Engineer: The target is a PAS domain-containing protein from Neorhizobium alkalisoli: MGIQAIFQPDLSQLGMYAFDVCANKLIGDSAFANIHGLPVDKAANGLSIEFIINRIVDGDRERTAKEVHTAILTGAFIQSQFRVKTESGELKHVGWFGRCLHDADGMPTQFTGGVFDQSKGFVGRH

The starting design is a 63-residue minibinder: MSALEERARRLEETLAEYRRLIDAARRSDGDDEERLFIYQFFAFLYQINYKFVERLLRRERAQ

Folding the sequences together gives this model.
Amino acid sequence: MGIQAIFQPDLSQLGMYAFDVCANKLIGDSAFANIHGLPVDKAANGLSIEFIINRIVDGDRERTAKEVHTAILTGAFIQSQFRVKTESGELKHVGWFGRCLHDADGMPTQFTGGVFDQSKGFVGRH
Amino acid sequence: MSALEERARRLEETLAEYRRLIDAARRSDGDDEERLFIYQFFAFLYQINYKFVERLLRRERAQ
């Protein structure tokens, strides 16, 4: 009787972020920075949504903005992907997921979730 | 001027700038729906920022 293989995503490549919608400030951890091709200190100190969106390639930008807009309005869980172009010109494939919280008055507050390297897929190698 | 009042003023200026960008994009004969939507999306977020700062100002003034 063999041990059945367990399919696990490569969580060592999972980046976390928190976007304060009311302050237009997104922070991300070191994995978030590496997946986006950003300096770690820049992600930790805070990024505006314009900075994030403007790094997305033209073909993915409007769709991603629409996805974020709908997620902010609805608070529904979302999972999607986009491509970013780094300062060096490298193309990185970013998978992401998240959810926007609202306060008791219905104001969007925190949009939190994770990112991962979509080019490597979610099923890790052994 | 308090820090909150200064932030509100800067947000008003930013929103006014996005209003001009949106109006210019609408007058363009170009078929640039992506740029128009992106400006509207950023304006949407700055409106949320402004509404939050207004809420804080109302709480500060009502004390």

How does it sit?

Analyst: Every structure and binding effect here comes from prediction, not laboratory measurement. The binder's second helix forms the interface. Its F41, F42 and L45 gather around target I49, while its F44 covers target H69, I72 and L73. At either end, binder E34 pairs with target R61, and binder R55 with target D103 and D105. Each mutant builds on the best design so far, the baseline.

Engineer: Do R to P at position 7 and R to K at position 55 improve or spoil binding?

Analyst: They are predicted to spoil it badly. No reliable pose emerges. Proline may disrupt the binder's first helix, and the shorter lysine may reach the target aspartates less well.

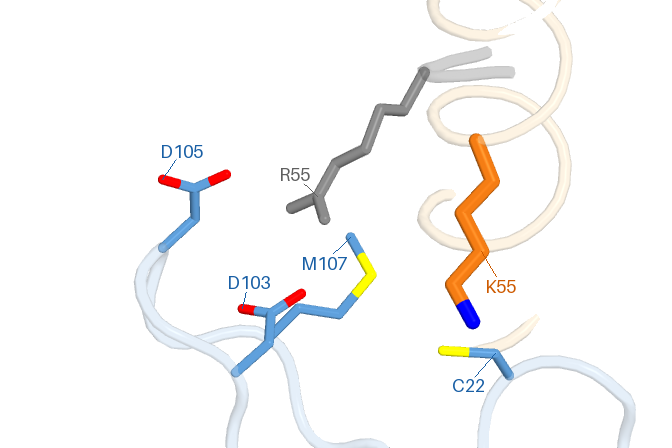
R to K at position 55, overlaid on the baseline pose, with the old side chain gray, the new orange, and target C22, D103, D105 and M107 blue. Here and below, any dashes link polar atoms that lie close in one sampled model; only those that persist from model to model count as bonds in the text.

Engineer: Do F to E at position 42 and Y to W at position 46 make it stick better?

Analyst: No, predicted binding is far worse, with no dependable pose. Glutamate probably suits neither target I49 and I53 nor acidic E50, and tryptophan lacks tyrosine's hydroxyl for bonding to target N24 and E50.

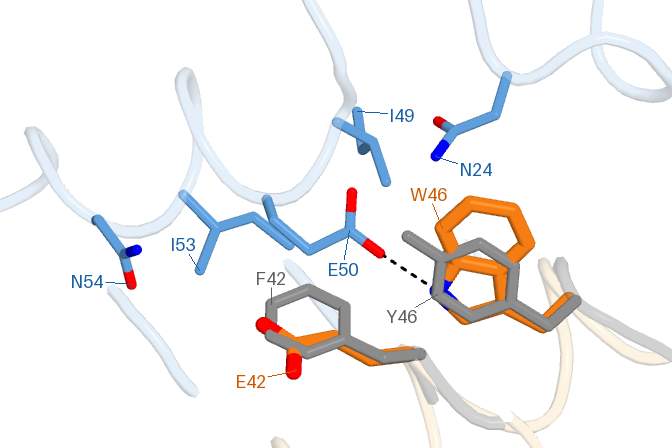
F to E at position 42 and Y to W at position 46, near target N24, I49, E50 and I53.

Engineer: Is affinity lost with E to R at position 34, F to L at position 41 and L to M at position 45?

Analyst: Yes, modelled affinity falls. Methionine adds contact with target F19 and V21, but the salt bridge to target R61 disappears, and binder L41 misses target I49 and V68.

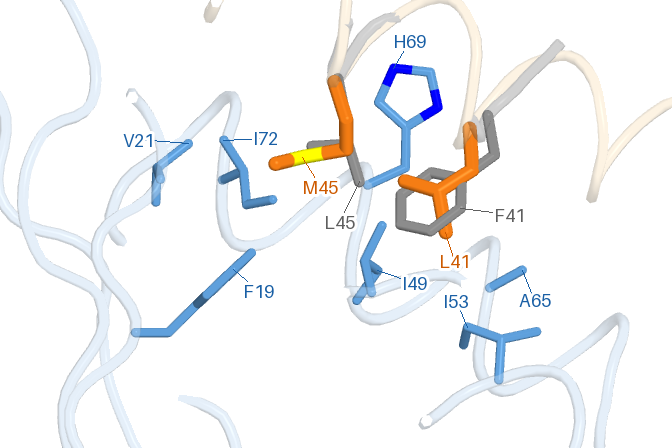
F to L at position 41 and L to M at position 45, near target F19, V21 and I49.

Engineer: Do F to Y at position 42 and F to Y at position 52 reduce affinity?

Analyst: No, predicted affinity rises greatly, making this the baseline. Binder Y42 still meets target I49, E50 and I53, and binder Y52 target C22 and M107. Hydroxyls may suit these partly polar surroundings, but the contacts don't explain the gain.

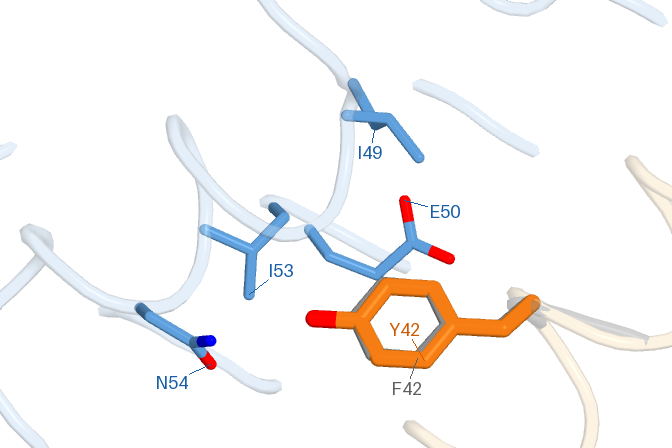
F to Y at position 42, near target I49, E50, I53 and N54.

Engineer: Do E to V at position 34 and I to V at position 38 leave binding intact?

Analyst: No, computed binding suffers severely. Contacts change little, and binder Y42 even gains a hydrogen bond to target N54. Valine's poor fit in helices may contribute.

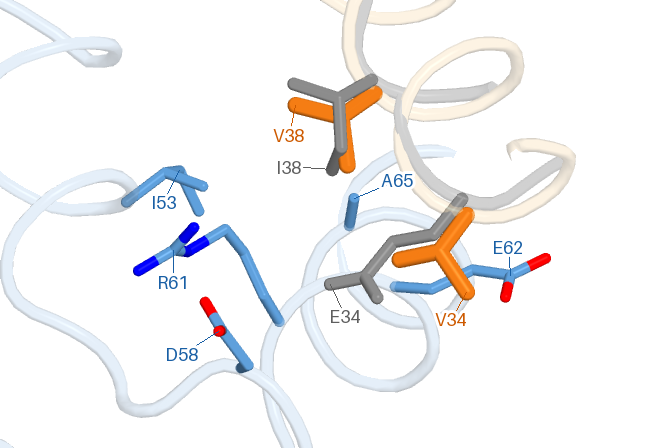
E to V at position 34 and I to V at position 38, near target R61 and E62.

Engineer: Do E to V at position 34 and K to R at position 51 help or hurt?

Analyst: They are expected to hurt greatly. Valine keeps contact with target E62, while arginine only grazes target M107, where lysine rested. Valine's recurrence makes it a suspect.

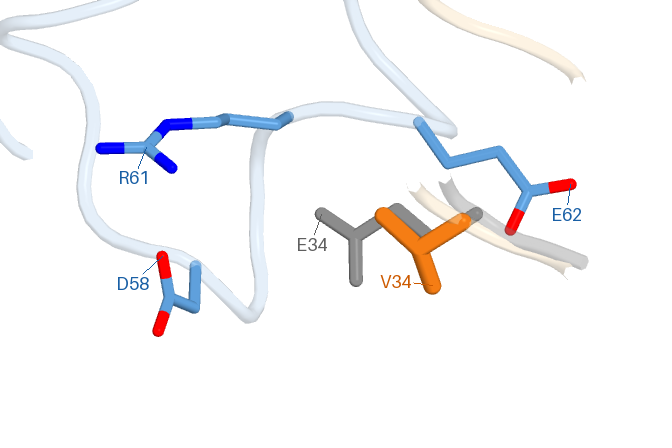
E to V at position 34, near target D58, R61 and E62.

Engineer: Is binding tighter with E to R at position 34 and F to Q at position 44?

Analyst: No, it is predicted to be far weaker, without a credible pose. Polar glutamine probably cannot replace the ring against target H69, I72 and L73.

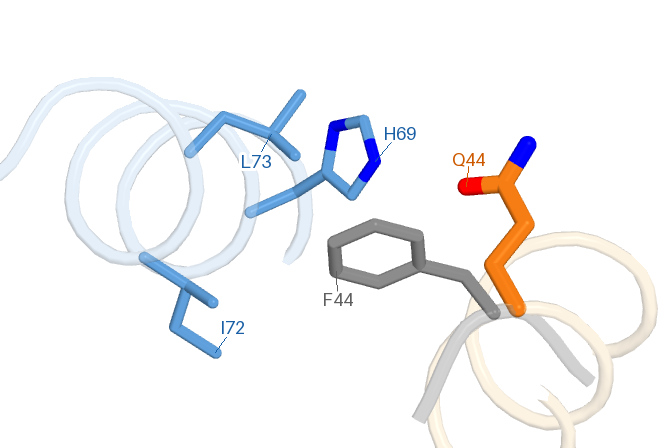
F to Q at position 44, near target H69, I72 and L73.

Engineer: Does the mutant with E to L at position 34, I to Y at position 38 and F to E at position 44 lose affinity?

Analyst: Yes, modelled affinity drops sharply, and placement is uncertain. Burying a charge against target I72 and L73 is likely costly, and tyrosine may crowd the interface.

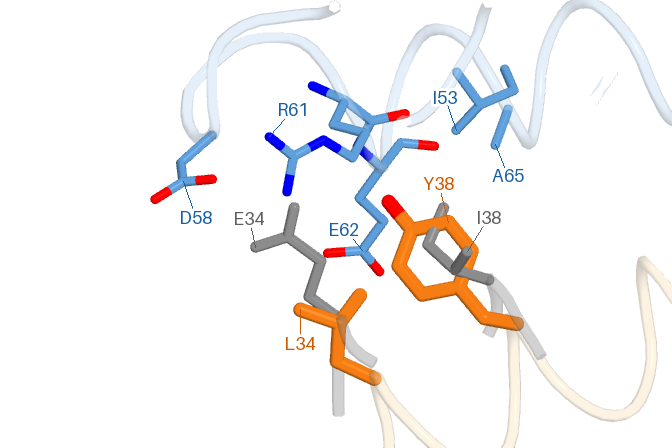
E to L at position 34 and I to Y at position 38, near target I53, R61 and E62.

Engineer: Do F to A at position 37, Y to F at position 42 and K to R at position 51 reduce affinity?

Analyst: Yes, predicted affinity decreases. Alanine loses target A65, phenylalanine loses target I49, and binder Y46 no longer bonds to target N24.

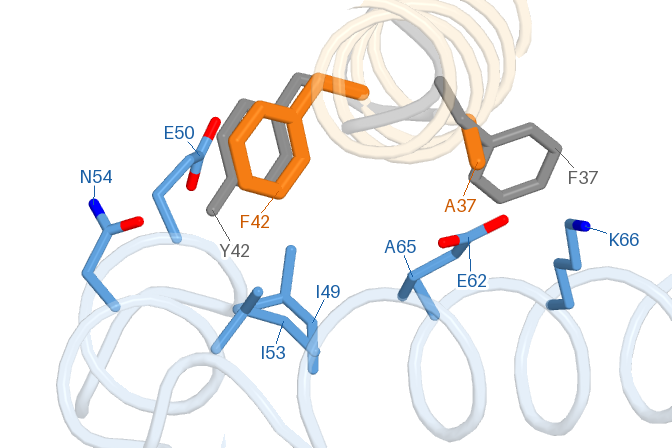
F to A at position 37 and Y to F at position 42, near target I49, I53 and A65.

Engineer: Does binding stay intact with I to V at position 38, Y to F at position 42 and K to R at position 51?

Analyst: No, computed binding weakens. Valine settles against target R61, phenylalanine keeps tyrosine's neighbours, and arginine loosens from target M107, leaving no clear cause.

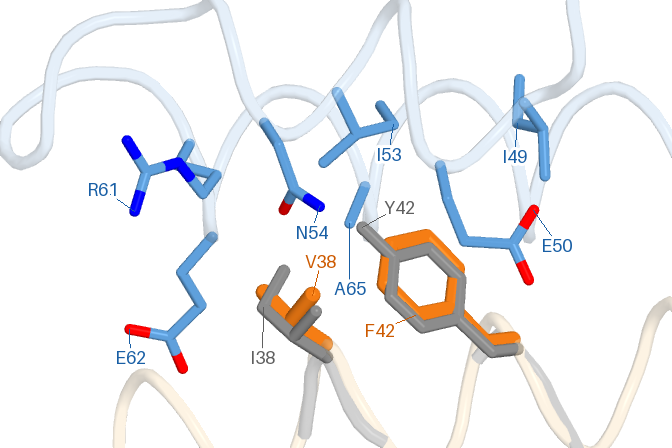
I to V at position 38 and Y to F at position 42, near target E50, I53 and R61.

Engineer: Do E to Q at position 34, F to Y at position 37 and I to M at position 48 improve or spoil binding?

Analyst: Neither, by prediction, so the baseline stays. Tyrosine adds a hydrogen bond to target H69 and glutamine removes a like charge near target D58, but methionine loses target V21. These effects may cancel.

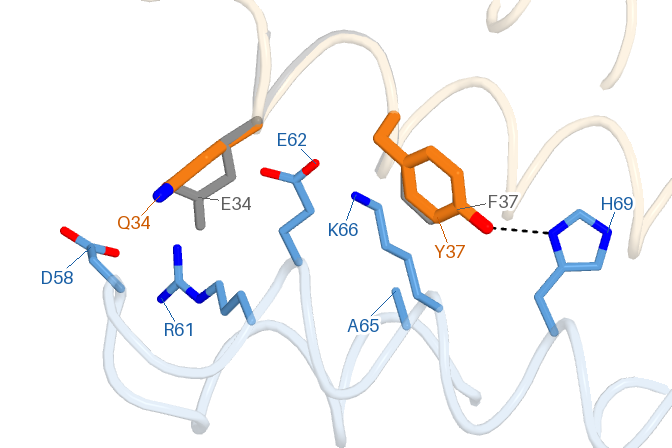
E to Q at position 34 and F to Y at position 37, near target D58, E62 and H69.

Engineer: Do F to L at position 41 and N to Q at position 49 strengthen binding?

Analyst: No, modelled binding is much worse, with no trustworthy pose. Binder N49 hydrogen-bonds to the backbone of target V21, a geometry that longer glutamine may miss.

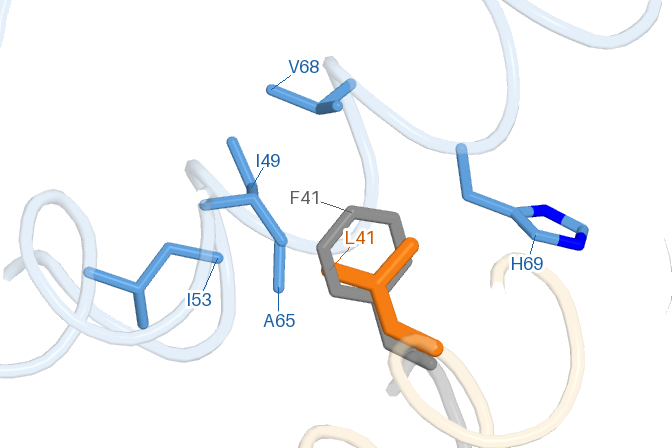
F to L at position 41, near target I49, A65, V68 and H69.

Engineer: Is affinity lost with Y to R at position 46, K to I at position 51 and Y to F at position 52?

Analyst: Yes, a large loss is predicted. Arginine forms a salt bridge with target E50 but gives up tyrosine's bond to target N24, which may matter more. The other substitutions preserve their contacts.

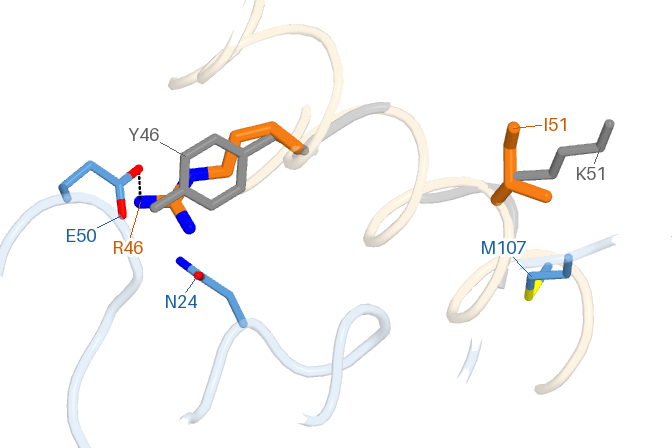
Y to R at position 46 and K to I at position 51, near target N24, E50 and M107.

Engineer: Do R to L at position 7, E to Q at position 34 and F to L at position 44 reduce affinity?

Analyst: Yes, expected affinity falls steeply, and the pose is unresolved. Glutamine is tolerated in an earlier mutant, so leucine may cover target H69, I72 and L73 too poorly, though losing binder R7 could contribute.

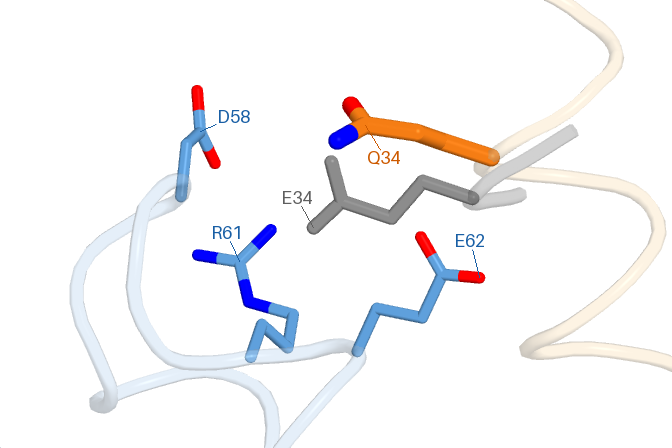
E to Q at position 34, near target D58, R61 and E62.

Engineer: Do Y to N at position 18, Y to F at position 52 and R to N at position 55 leave binding intact?

Analyst: No, predicted binding is severely impaired. Neutral binder N55 loses the salt bridges to target D103 and D105, a plausible cause, and binder F52 loses target M107.

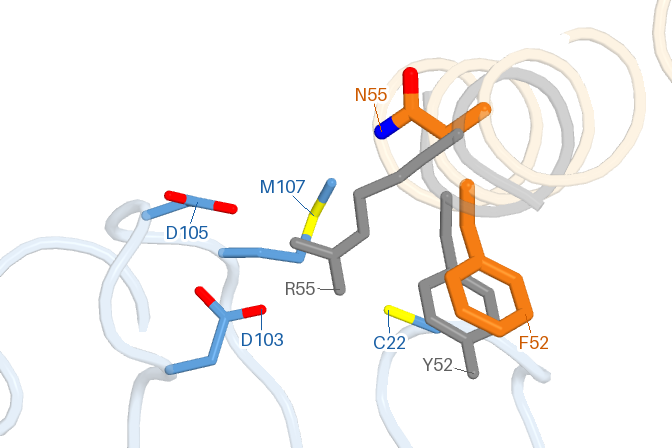
Y to F at position 52 and R to N at position 55, near target D103, D105 and M107.

Engineer: Do F to A at position 37, F to L at position 41 and K to R at position 51 help or hurt?

Analyst: They are predicted to help, and this becomes the baseline. Alanine gives up target A65 and leucine target I49, but binder E34 regains its salt bridge with target R61. Shrinking both rings may let the helix settle differently. Each substitution also appears in losing mutants, so the combination seems to matter.

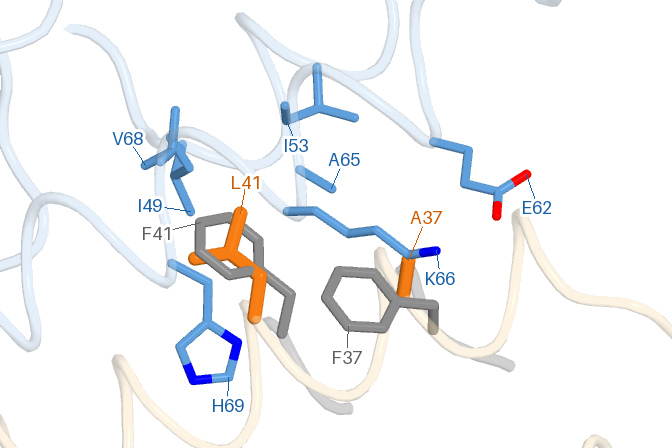
F to A at position 37 and F to L at position 41, near target E62, A65 and H69.

Engineer: Does it stick better with E to M at position 34, L to E at position 45 and R to F at position 51?

Analyst: No, computed binding is far worse, with no convincing pose. Glutamate would put charge among hydrophobic target F19, V21 and I49, and methionine cannot form the salt bridge to target R61.

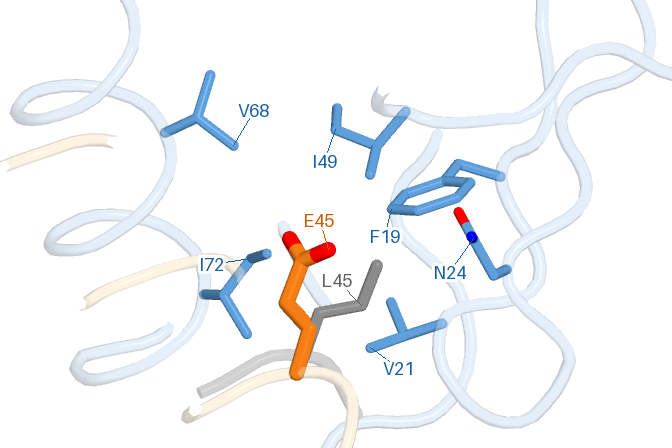
L to E at position 45, overlaid on the baseline pose, near target F19, V21 and I49.

Engineer: Is affinity lost with T to K at position 14, G to P at position 30 and Y to F at position 42?

Analyst: Yes, modelled affinity declines. The first two sites make no lasting target contact, and phenylalanine keeps tyrosine's neighbours. The effect may be indirect, since binder R7 and Y46 lose hydrogen bonds to target C22 and N24, respectively.

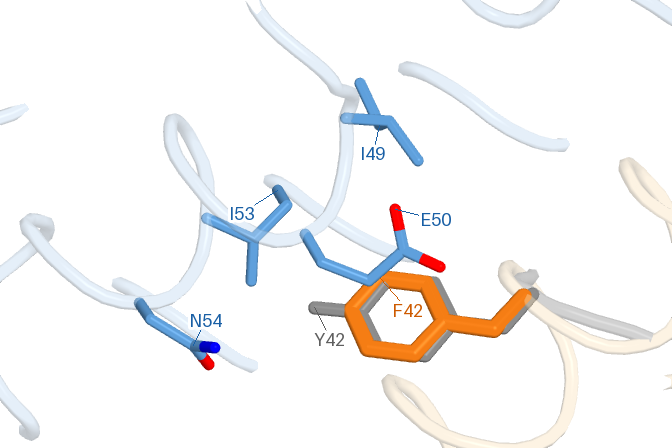
Y to F at position 42, near target I49, E50, I53 and N54.

Engineer: Which design is best overall?

Analyst: The one carrying A37, L41, Y42, R51 and Y52, predicted to bind far better than the start, with a confident interface: MSALEERARRLEETLAEYRRLIDAARRSDGDDEERLAIYQLYAFLYQINYRYVERLLRRERAQ

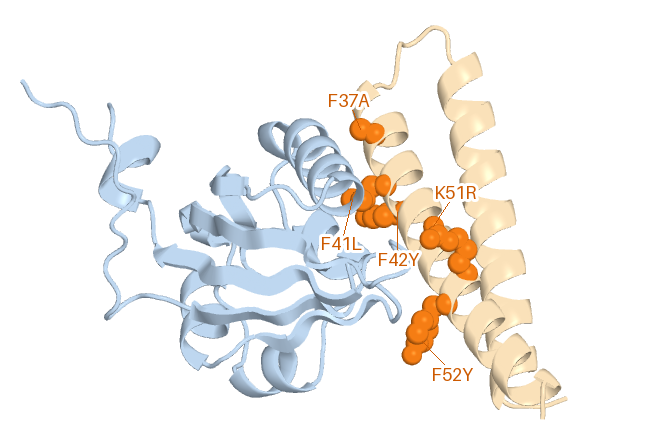
The final complex, with the target pale blue, the binder pale orange and side chains differing from the start as orange spheres.

Engineer: What does this target want from a binder?

Analyst: The predictions favor a helix with a hydrophobic centre: binder F44 against target H69, I72 and L73, and binder L45 against target F19, V21 and I49. Around it, binder Y46 bonds to target N24 and E50, binder N49 to the target backbone at V21 and C22, and binder E34 and R55 supply salt bridges at either end.

They also favor tyrosines at binder positions 42 and 52, and smaller side chains at 37 and 41 together, alongside R51. Because the substitutions come in groups, individual roles remain inferences. The predictions argue against charge in the hydrophobic centre, replacing the ring at binder position 44, valine at 34, and disturbing the polar anchors at 46, 49 and 55.